Editing a nanobody against ribosome-associated factor Y

The target was ribosome-associated factor Y from Gammaproteobacteria: MTLNITSKQMDITPAIREHLEERLAKLGKWQTQLISPHFVLNKVPNGFSVEASIGTPLGNLLASATSDDMYKAINEVEEKLERQLNKLQHKSESRRADERLKDSFEN

The starting nanobody, numbered sequentially along its chain, was: QLQLVESGGGLVQAGGSLRLSCTASGRTLLMGWFRQGPGKEREFVASISVSSGLTYYADSVKGRFTISRDNAKNTLYLQMNSLKSEDTAVYYCAKNDRDYASLNGSSEDGYNVWGKGTRVTVSS

Predicted starting complex, target first:
């Protein structure tokens, strides 16, 4: 898995990269293939901005967060990605049968 | 909300093309197009992440529609080619100007600012 980090307004320090790698590793709990994870980190007025785009077999996960602390912003994005992965896992486990009965026949 | 202004809708013959525009003001993180046909629920058409440039399309429009954005003008475009009668709808521009999470940008929950819509009618 190759982590891509981009920034226009700040240097990506080894500490920032290490923190991102640690948080990204936590997503392994969901056993979902993560494809081309990409994080964009920037300084913004009054803080820092983090945006993530990570491919999965079910589509791309997108998340963003802004905080006055870069590490807090990274953590918030990771937590949002965890919530999206929970939704995907929960939906997969219920087997689309319930959704098929509800959604397909309403059209 | 007055932050989004759509234009470019109109009447077009099947097989024809239209380009919709949406001018945004203020912070913009995720932008997309949705549409609502007669008697139908509003559905996702296409989205673009402002930071990464990643795009996603509904299956029904893949290969025919192209979403793009002019960063200098803060303007979102939807180029619609090979139009079919089933593309007849009111097209809504939408954006997210706050922190978000979304799968492909395809859920309405990923958007918190909506335009009033522009009507596209495709005649046979």

Nothing was measured in a laboratory; every structure and outcome here was a computed prediction.

The first trial, Y100A, removed a binder ring that rested on target L62, at a position whose backbone hydrogen-bonded to target S64. The edit was predicted to weaken binding. The variant could not be placed reliably, suggesting that the ring had helped seat its loop.

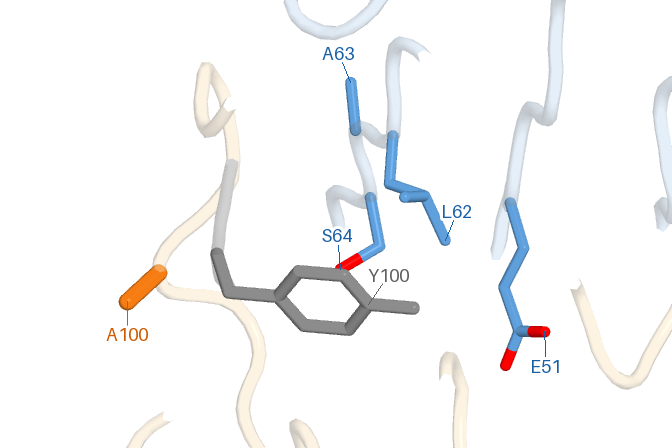
Y100A near target E51, L62, A63 and S64, with the old side chain gray, the new one orange and target residues blue. Only one of the repeated predictions is pictured each time, with dashes for its possible hydrogen bonds; some don't hold up in repeat predictions, and the text doesn't count them.

The second trial combined A101G and L103I, at residues touching target Q84 and L88, respectively. Predicted affinity was higher than at the start, and this variant became the current lead. The binder shifted: G101 and I103 formed backbone hydrogen bonds with target S64 and L62, and I103 also leaned on L62. Binder D99 lost its contacts, while binder S52 and L54 reached target E51 and H38. Flexible glycine and strand-favoring isoleucine may have paired better with the target strand, but neither edit was tested alone.

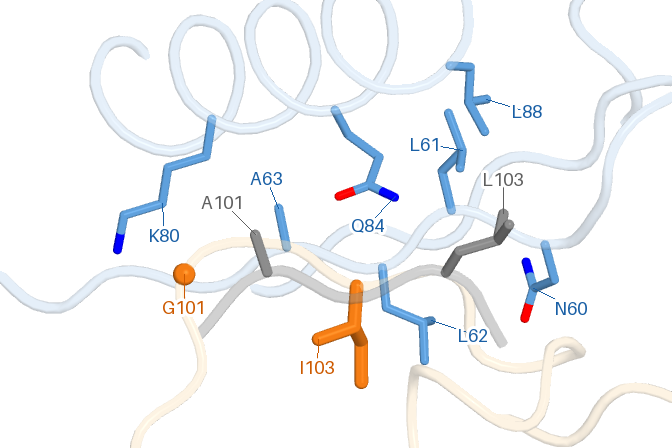
A101G and L103I near target N60, L61, L62, A63, Q84 and L88.

The third trial, G110D, changed a residue with no persistent target contact. Modelled binding worsened sharply, and no dependable complex emerged. The contacts did not explain the loss, though the loop may have needed glycine's backbone freedom.

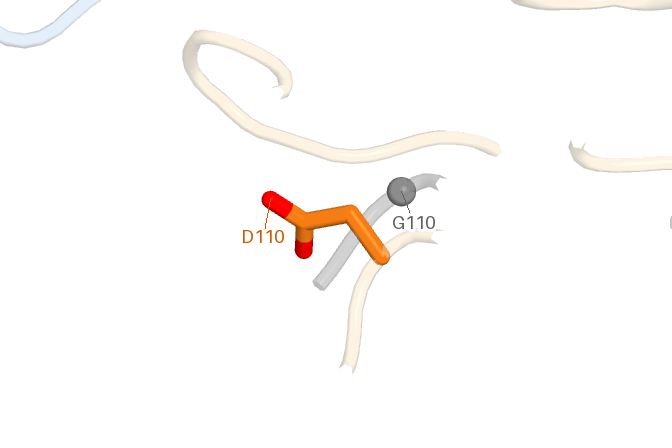
G110D, with no target residue close enough to draw.

In the fourth trial, I103F replaced the isoleucine that met target L62 through both side chain and backbone. Relative to the current lead, predicted binding deteriorated greatly. The binder's placement became uncertain, perhaps because the ring fitted poorly beside the paired strands.

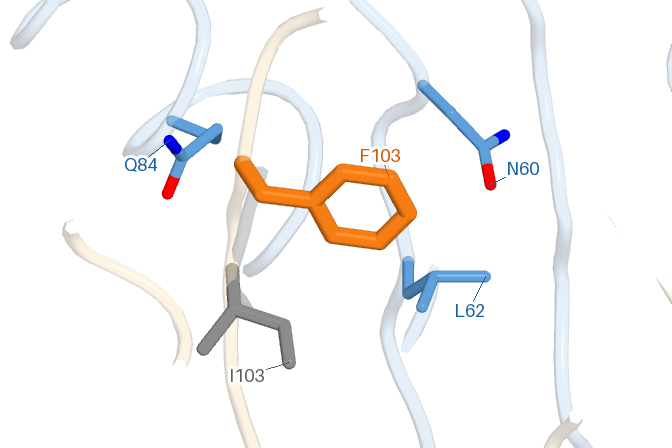
I103F overlaid on the earlier pose, near target N60, L62 and Q84.

The fifth trial, S102M, lengthened a serine that nestled among target A63, K80 and Q84 and hydrogen-bonded to Q84. The computed consequence for complex formation was a large loss. No reliable arrangement was found; methionine could not supply the hydroxyl and probably crowded this niche between strand and helix.

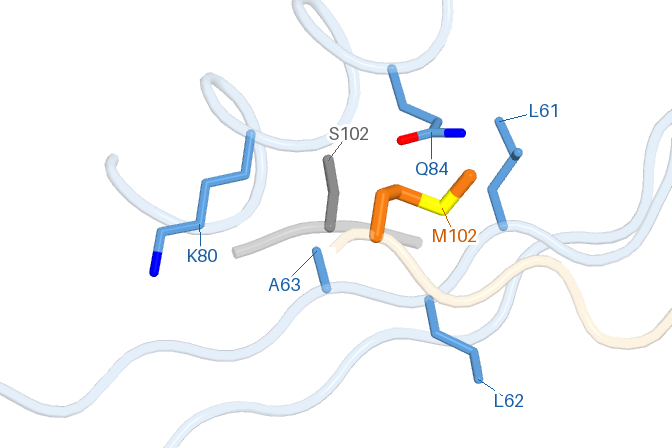
S102M overlaid on the earlier pose, near target A63, K80 and Q84.

The sixth trial paired S102F with I103L, changing that same serine and the isoleucine on target L62. Together they were predicted to weaken binding. The complex was again uncertain. Bulk at binder position 102 was a plausible cause, but the two effects could not be separated.

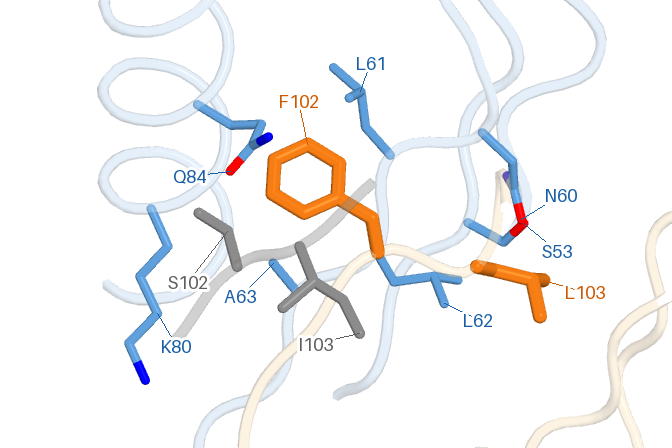
S102F and I103L overlaid on the earlier pose, near target L62, A63, K80 and Q84.

The seventh trial, S51R, replaced a serine hydrogen-bonded to target E51. The variant's predicted affinity exceeded that of the current lead, and the edit was kept. Arginine only grazed target E51 and S64, while binder L54 gained contact with target S53, and binder Y56 with target G55. Charge attraction to E51 and closer seating of the loop may both have helped.

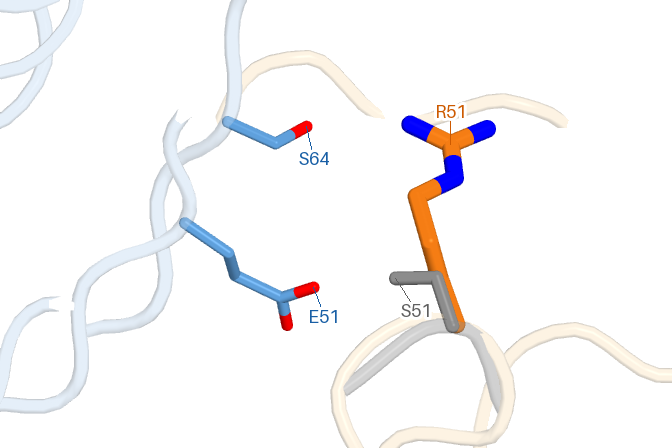
S51R near target E51 and S64.

In the eighth trial, Y56Q removed a ring lying across target G55 and N60. Modelled binding worsened. Glutamine kept only the N60 contact, probably because it lacked a broad face to cover the backbone exposed at the glycine.

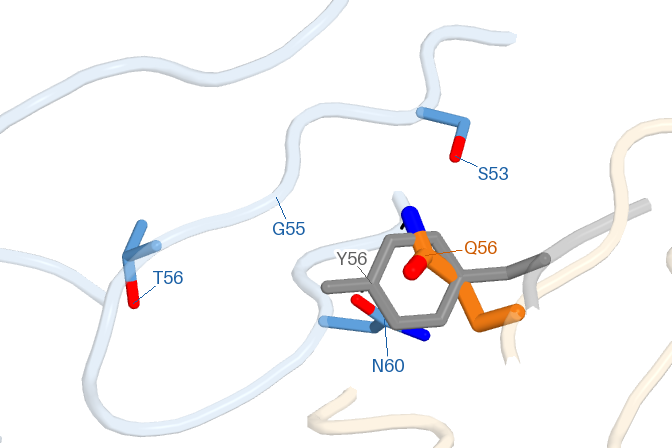
Y56Q near target S53, G55, T56 and N60.

The ninth trial, L54N, put a polar residue where leucine touched target H38, V40, E51 and S53. Against the current lead, predicted binding deteriorated greatly. Asparagine hydrogen-bonded to target S36 and S53, and binder R51 formed a salt bridge with target E51, but binder positions 52 and 54 both lost target V40 and E51. The new polar bonds apparently could not repay the lost packing.

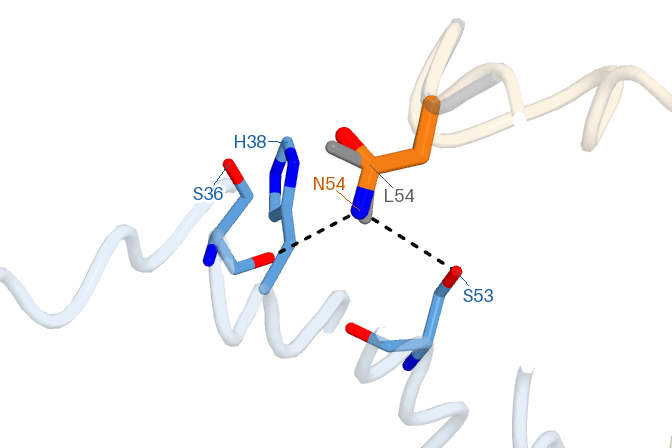
L54N near target S36, H38 and S53, with the old binder overlaid on the new pose.

The tenth trial, Y100I, changed a tyrosine that by then only brushed target E51, L62 and S64. The predicted effect on complex formation was a large loss. Isoleucine grazed only S64; binder S52 lost packing against target E51, and binder Y56 reached target G59. These small changes hardly explained the result, but together with Y100A they suggested that the ring supported the loop's shape.

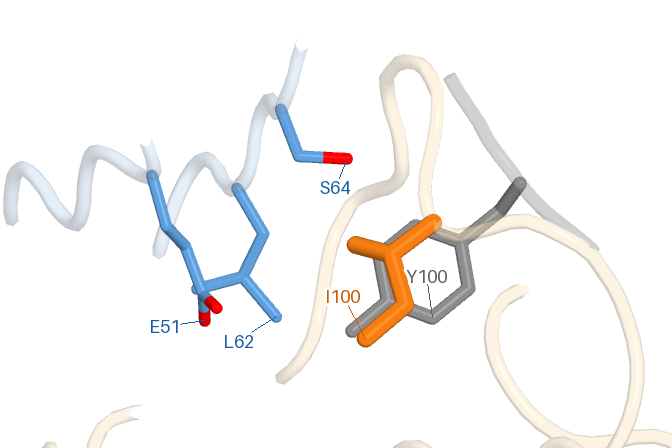
Y100I near target E51, L62 and S64.

The eleventh trial combined L54N, at the leucine on the target's H38 and V40 patch, with G101A, at the glycine backbone-paired to target S64. The pair was predicted to weaken binding. The binder shifted, A101 kept the backbone bond, and N54 again traded packing for hydrogen bonds, the likely cost. The loss was smaller than with L54N alone, so alanine could not be blamed.

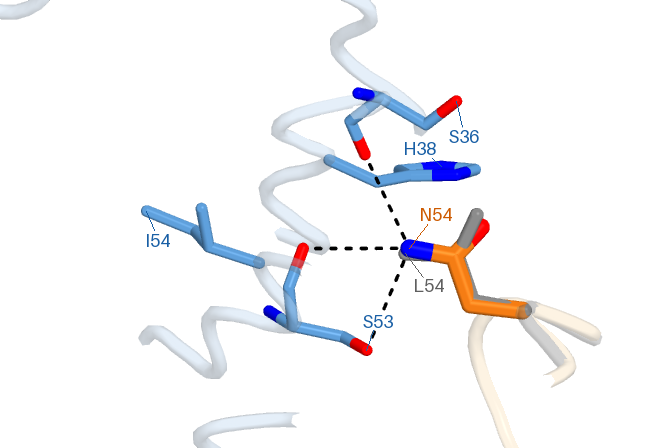
L54N near target S36, H38, S53 and I54, with the old binder overlaid on the new pose.

The twelfth trial, I103Y, returned to the isoleucine on target L62. Computed affinity was lower than that of the current lead. Tyrosine preserved the backbone bond but lost the packing. As with phenylalanine, a ring seemed less suitable here than a compact, branched side chain.

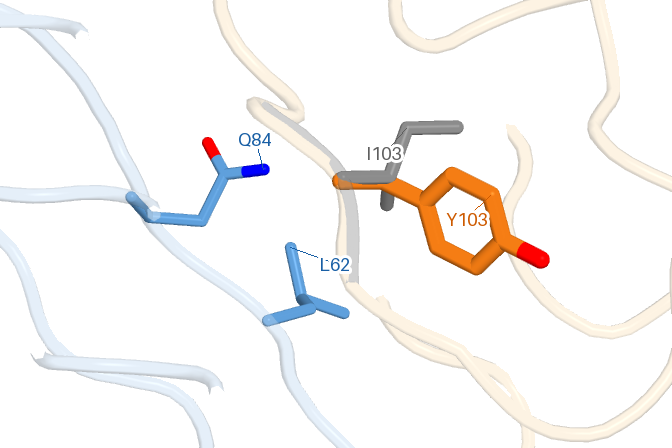
I103Y near target L62 and Q84.

In the thirteenth trial, L54F enlarged the leucine touching target H38, V40, E51 and S53. Modelled binding improved, and the edit joined the current lead. Phenylalanine retained those contacts and added target A52 and L62, its flat ring probably covering the face of the sheet more fully.

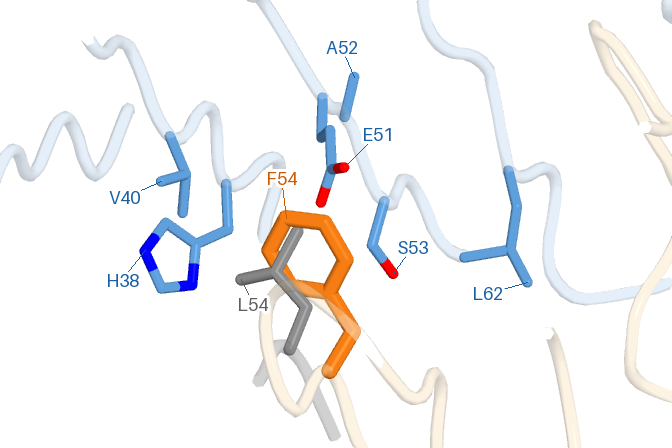
L54F near target H38, V40, E51, A52, S53 and L62.

The fourteenth trial, D109S, replaced an aspartate salt-bridged to target K91. Relative to the current lead, predicted binding deteriorated. Serine made no lasting target contact, and a backbone hydrogen bond from binder S52 to target E51 also disappeared. The missing charge pair was the simplest explanation.

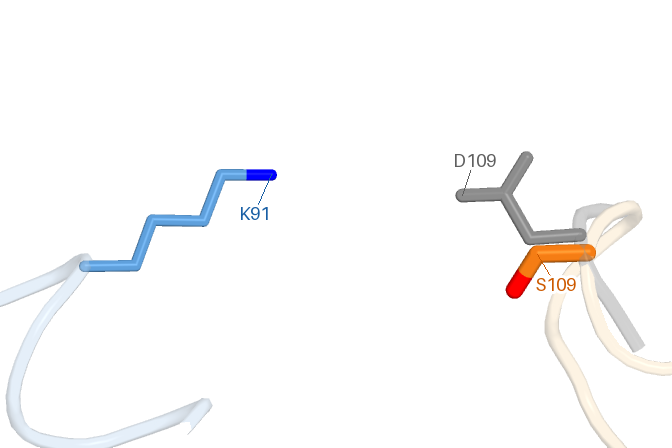
D109S near target K91.

The fifteenth trial, L29F, changed a leucine that did not consistently touch the target. The computed consequence for complex formation was a gain, and the edit was carried forward. Phenylalanine made no stable contact either, so the contacts offered no explanation; it may have acted within the binder.

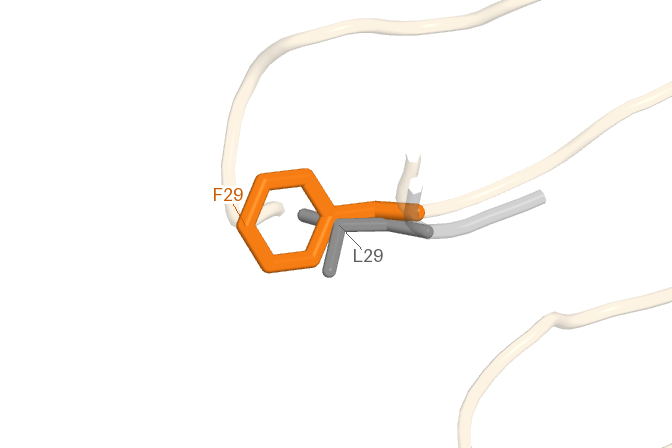
L29F, with no target residue close enough to draw.

In the sixteenth trial, G105H added a side chain to a glycine backbone-paired with target N60. It was predicted to weaken binding severely. The variant had no trustworthy placement, suggesting that the loop needed glycine's small size or flexibility.

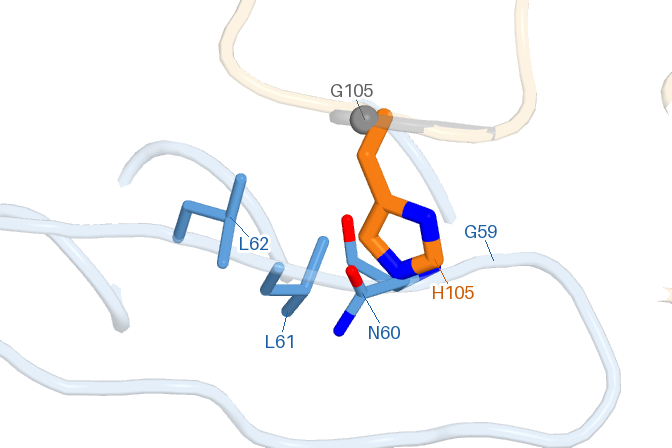
G105H overlaid on the earlier pose, near target G59, N60, L61 and L62.

The seventeenth trial, G105F, changed the same glycine opposite target N60. Predicted affinity fell far below that of the current lead. Phenylalanine kept the backbone bond and touched target N60, L61 and L62, and binder S106 gained contacts with N60, but binder L30 lost target L62. As with histidine, bulk may have strained the loop, outweighing the added contacts.

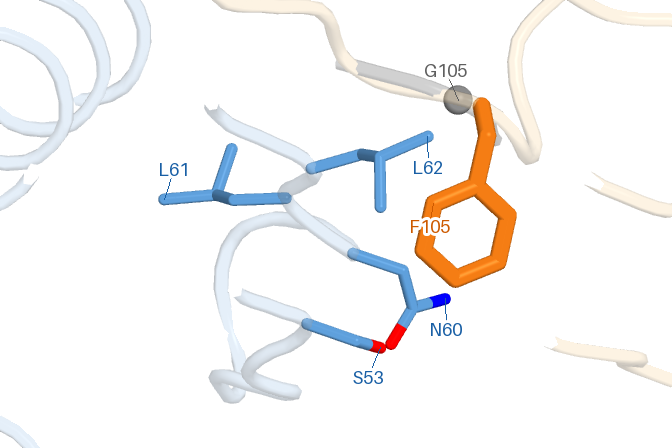
G105F near target S53, N60, L61 and L62.

The eighteenth trial, S52F, replaced a serine that touched target V40 and hydrogen-bonded to target E51. Modelled binding worsened sharply. The ring lay against both residues without the hydrogen bond, probably shielding the glutamate from water while offering no polar partner.

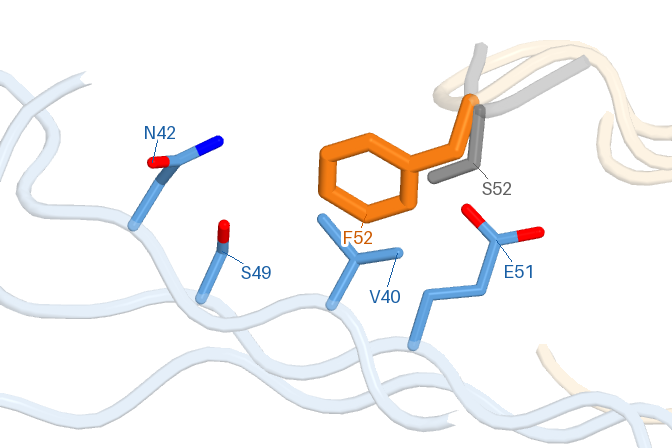
S52F near target V40, N42, S49 and E51.

In the nineteenth trial, F54R replaced the ring spanning target H38, V40, E51, A52, S53 and L62. Against the current lead, predicted binding deteriorated greatly. No reliable complex was obtained. Despite the nearby glutamate, this patch appeared to favor nonpolar cover, consistent with L54N.

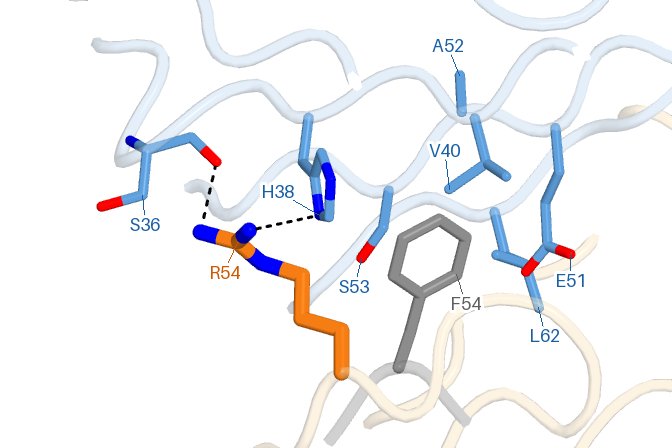
F54R near target H38, V40, E51, A52, S53 and L62.

The best design carried L29F, S51R, L54F, A101G and L103I, and was predicted to bind far better than the start: QLQLVESGGGLVQAGGSLRLSCTASGRTFLMGWFRQGPGKEREFVASISVRSGFTYYADSVKGRFTISRDNAKNTLYLQMNSLKSEDTAVYYCAKNDRDYGSINGSSEDGYNVWGKGTRVTVSS

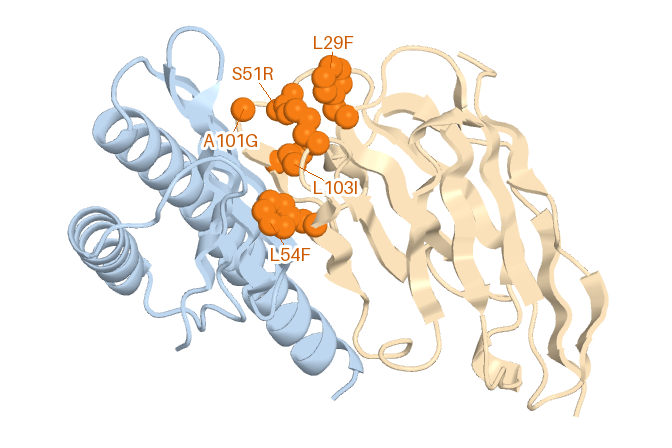
The final complex, with the target pale blue, the binder pale orange and side chains that differ from the start as orange spheres.

The predictions favored a binder loop that paired its backbone with target N60, L62 and S64, through G105, I103 and G101, respectively. That loop fared best with tyrosine at 100, a small hydrogen-bonding serine at 102 facing target Q84, isoleucine at 103 and glycine at 105. An acidic residue at binder position 109 complemented target K91.

A second binder loop covered the target's sheet. Here the predictions favored a nonpolar ring at 54 and tyrosine at 56, along with serine at 52 and arginine at 51, which in the final model met target E51 through a hydrogen bond and a salt bridge, respectively. Outside the direct contacts, they preferred binder F29 and G110. They disfavored bulk at binder positions 52, 102 and 105, rings at 103, polar or charged residues at 54, and loss of the tyrosines at 56 and 100 or the charge at 109.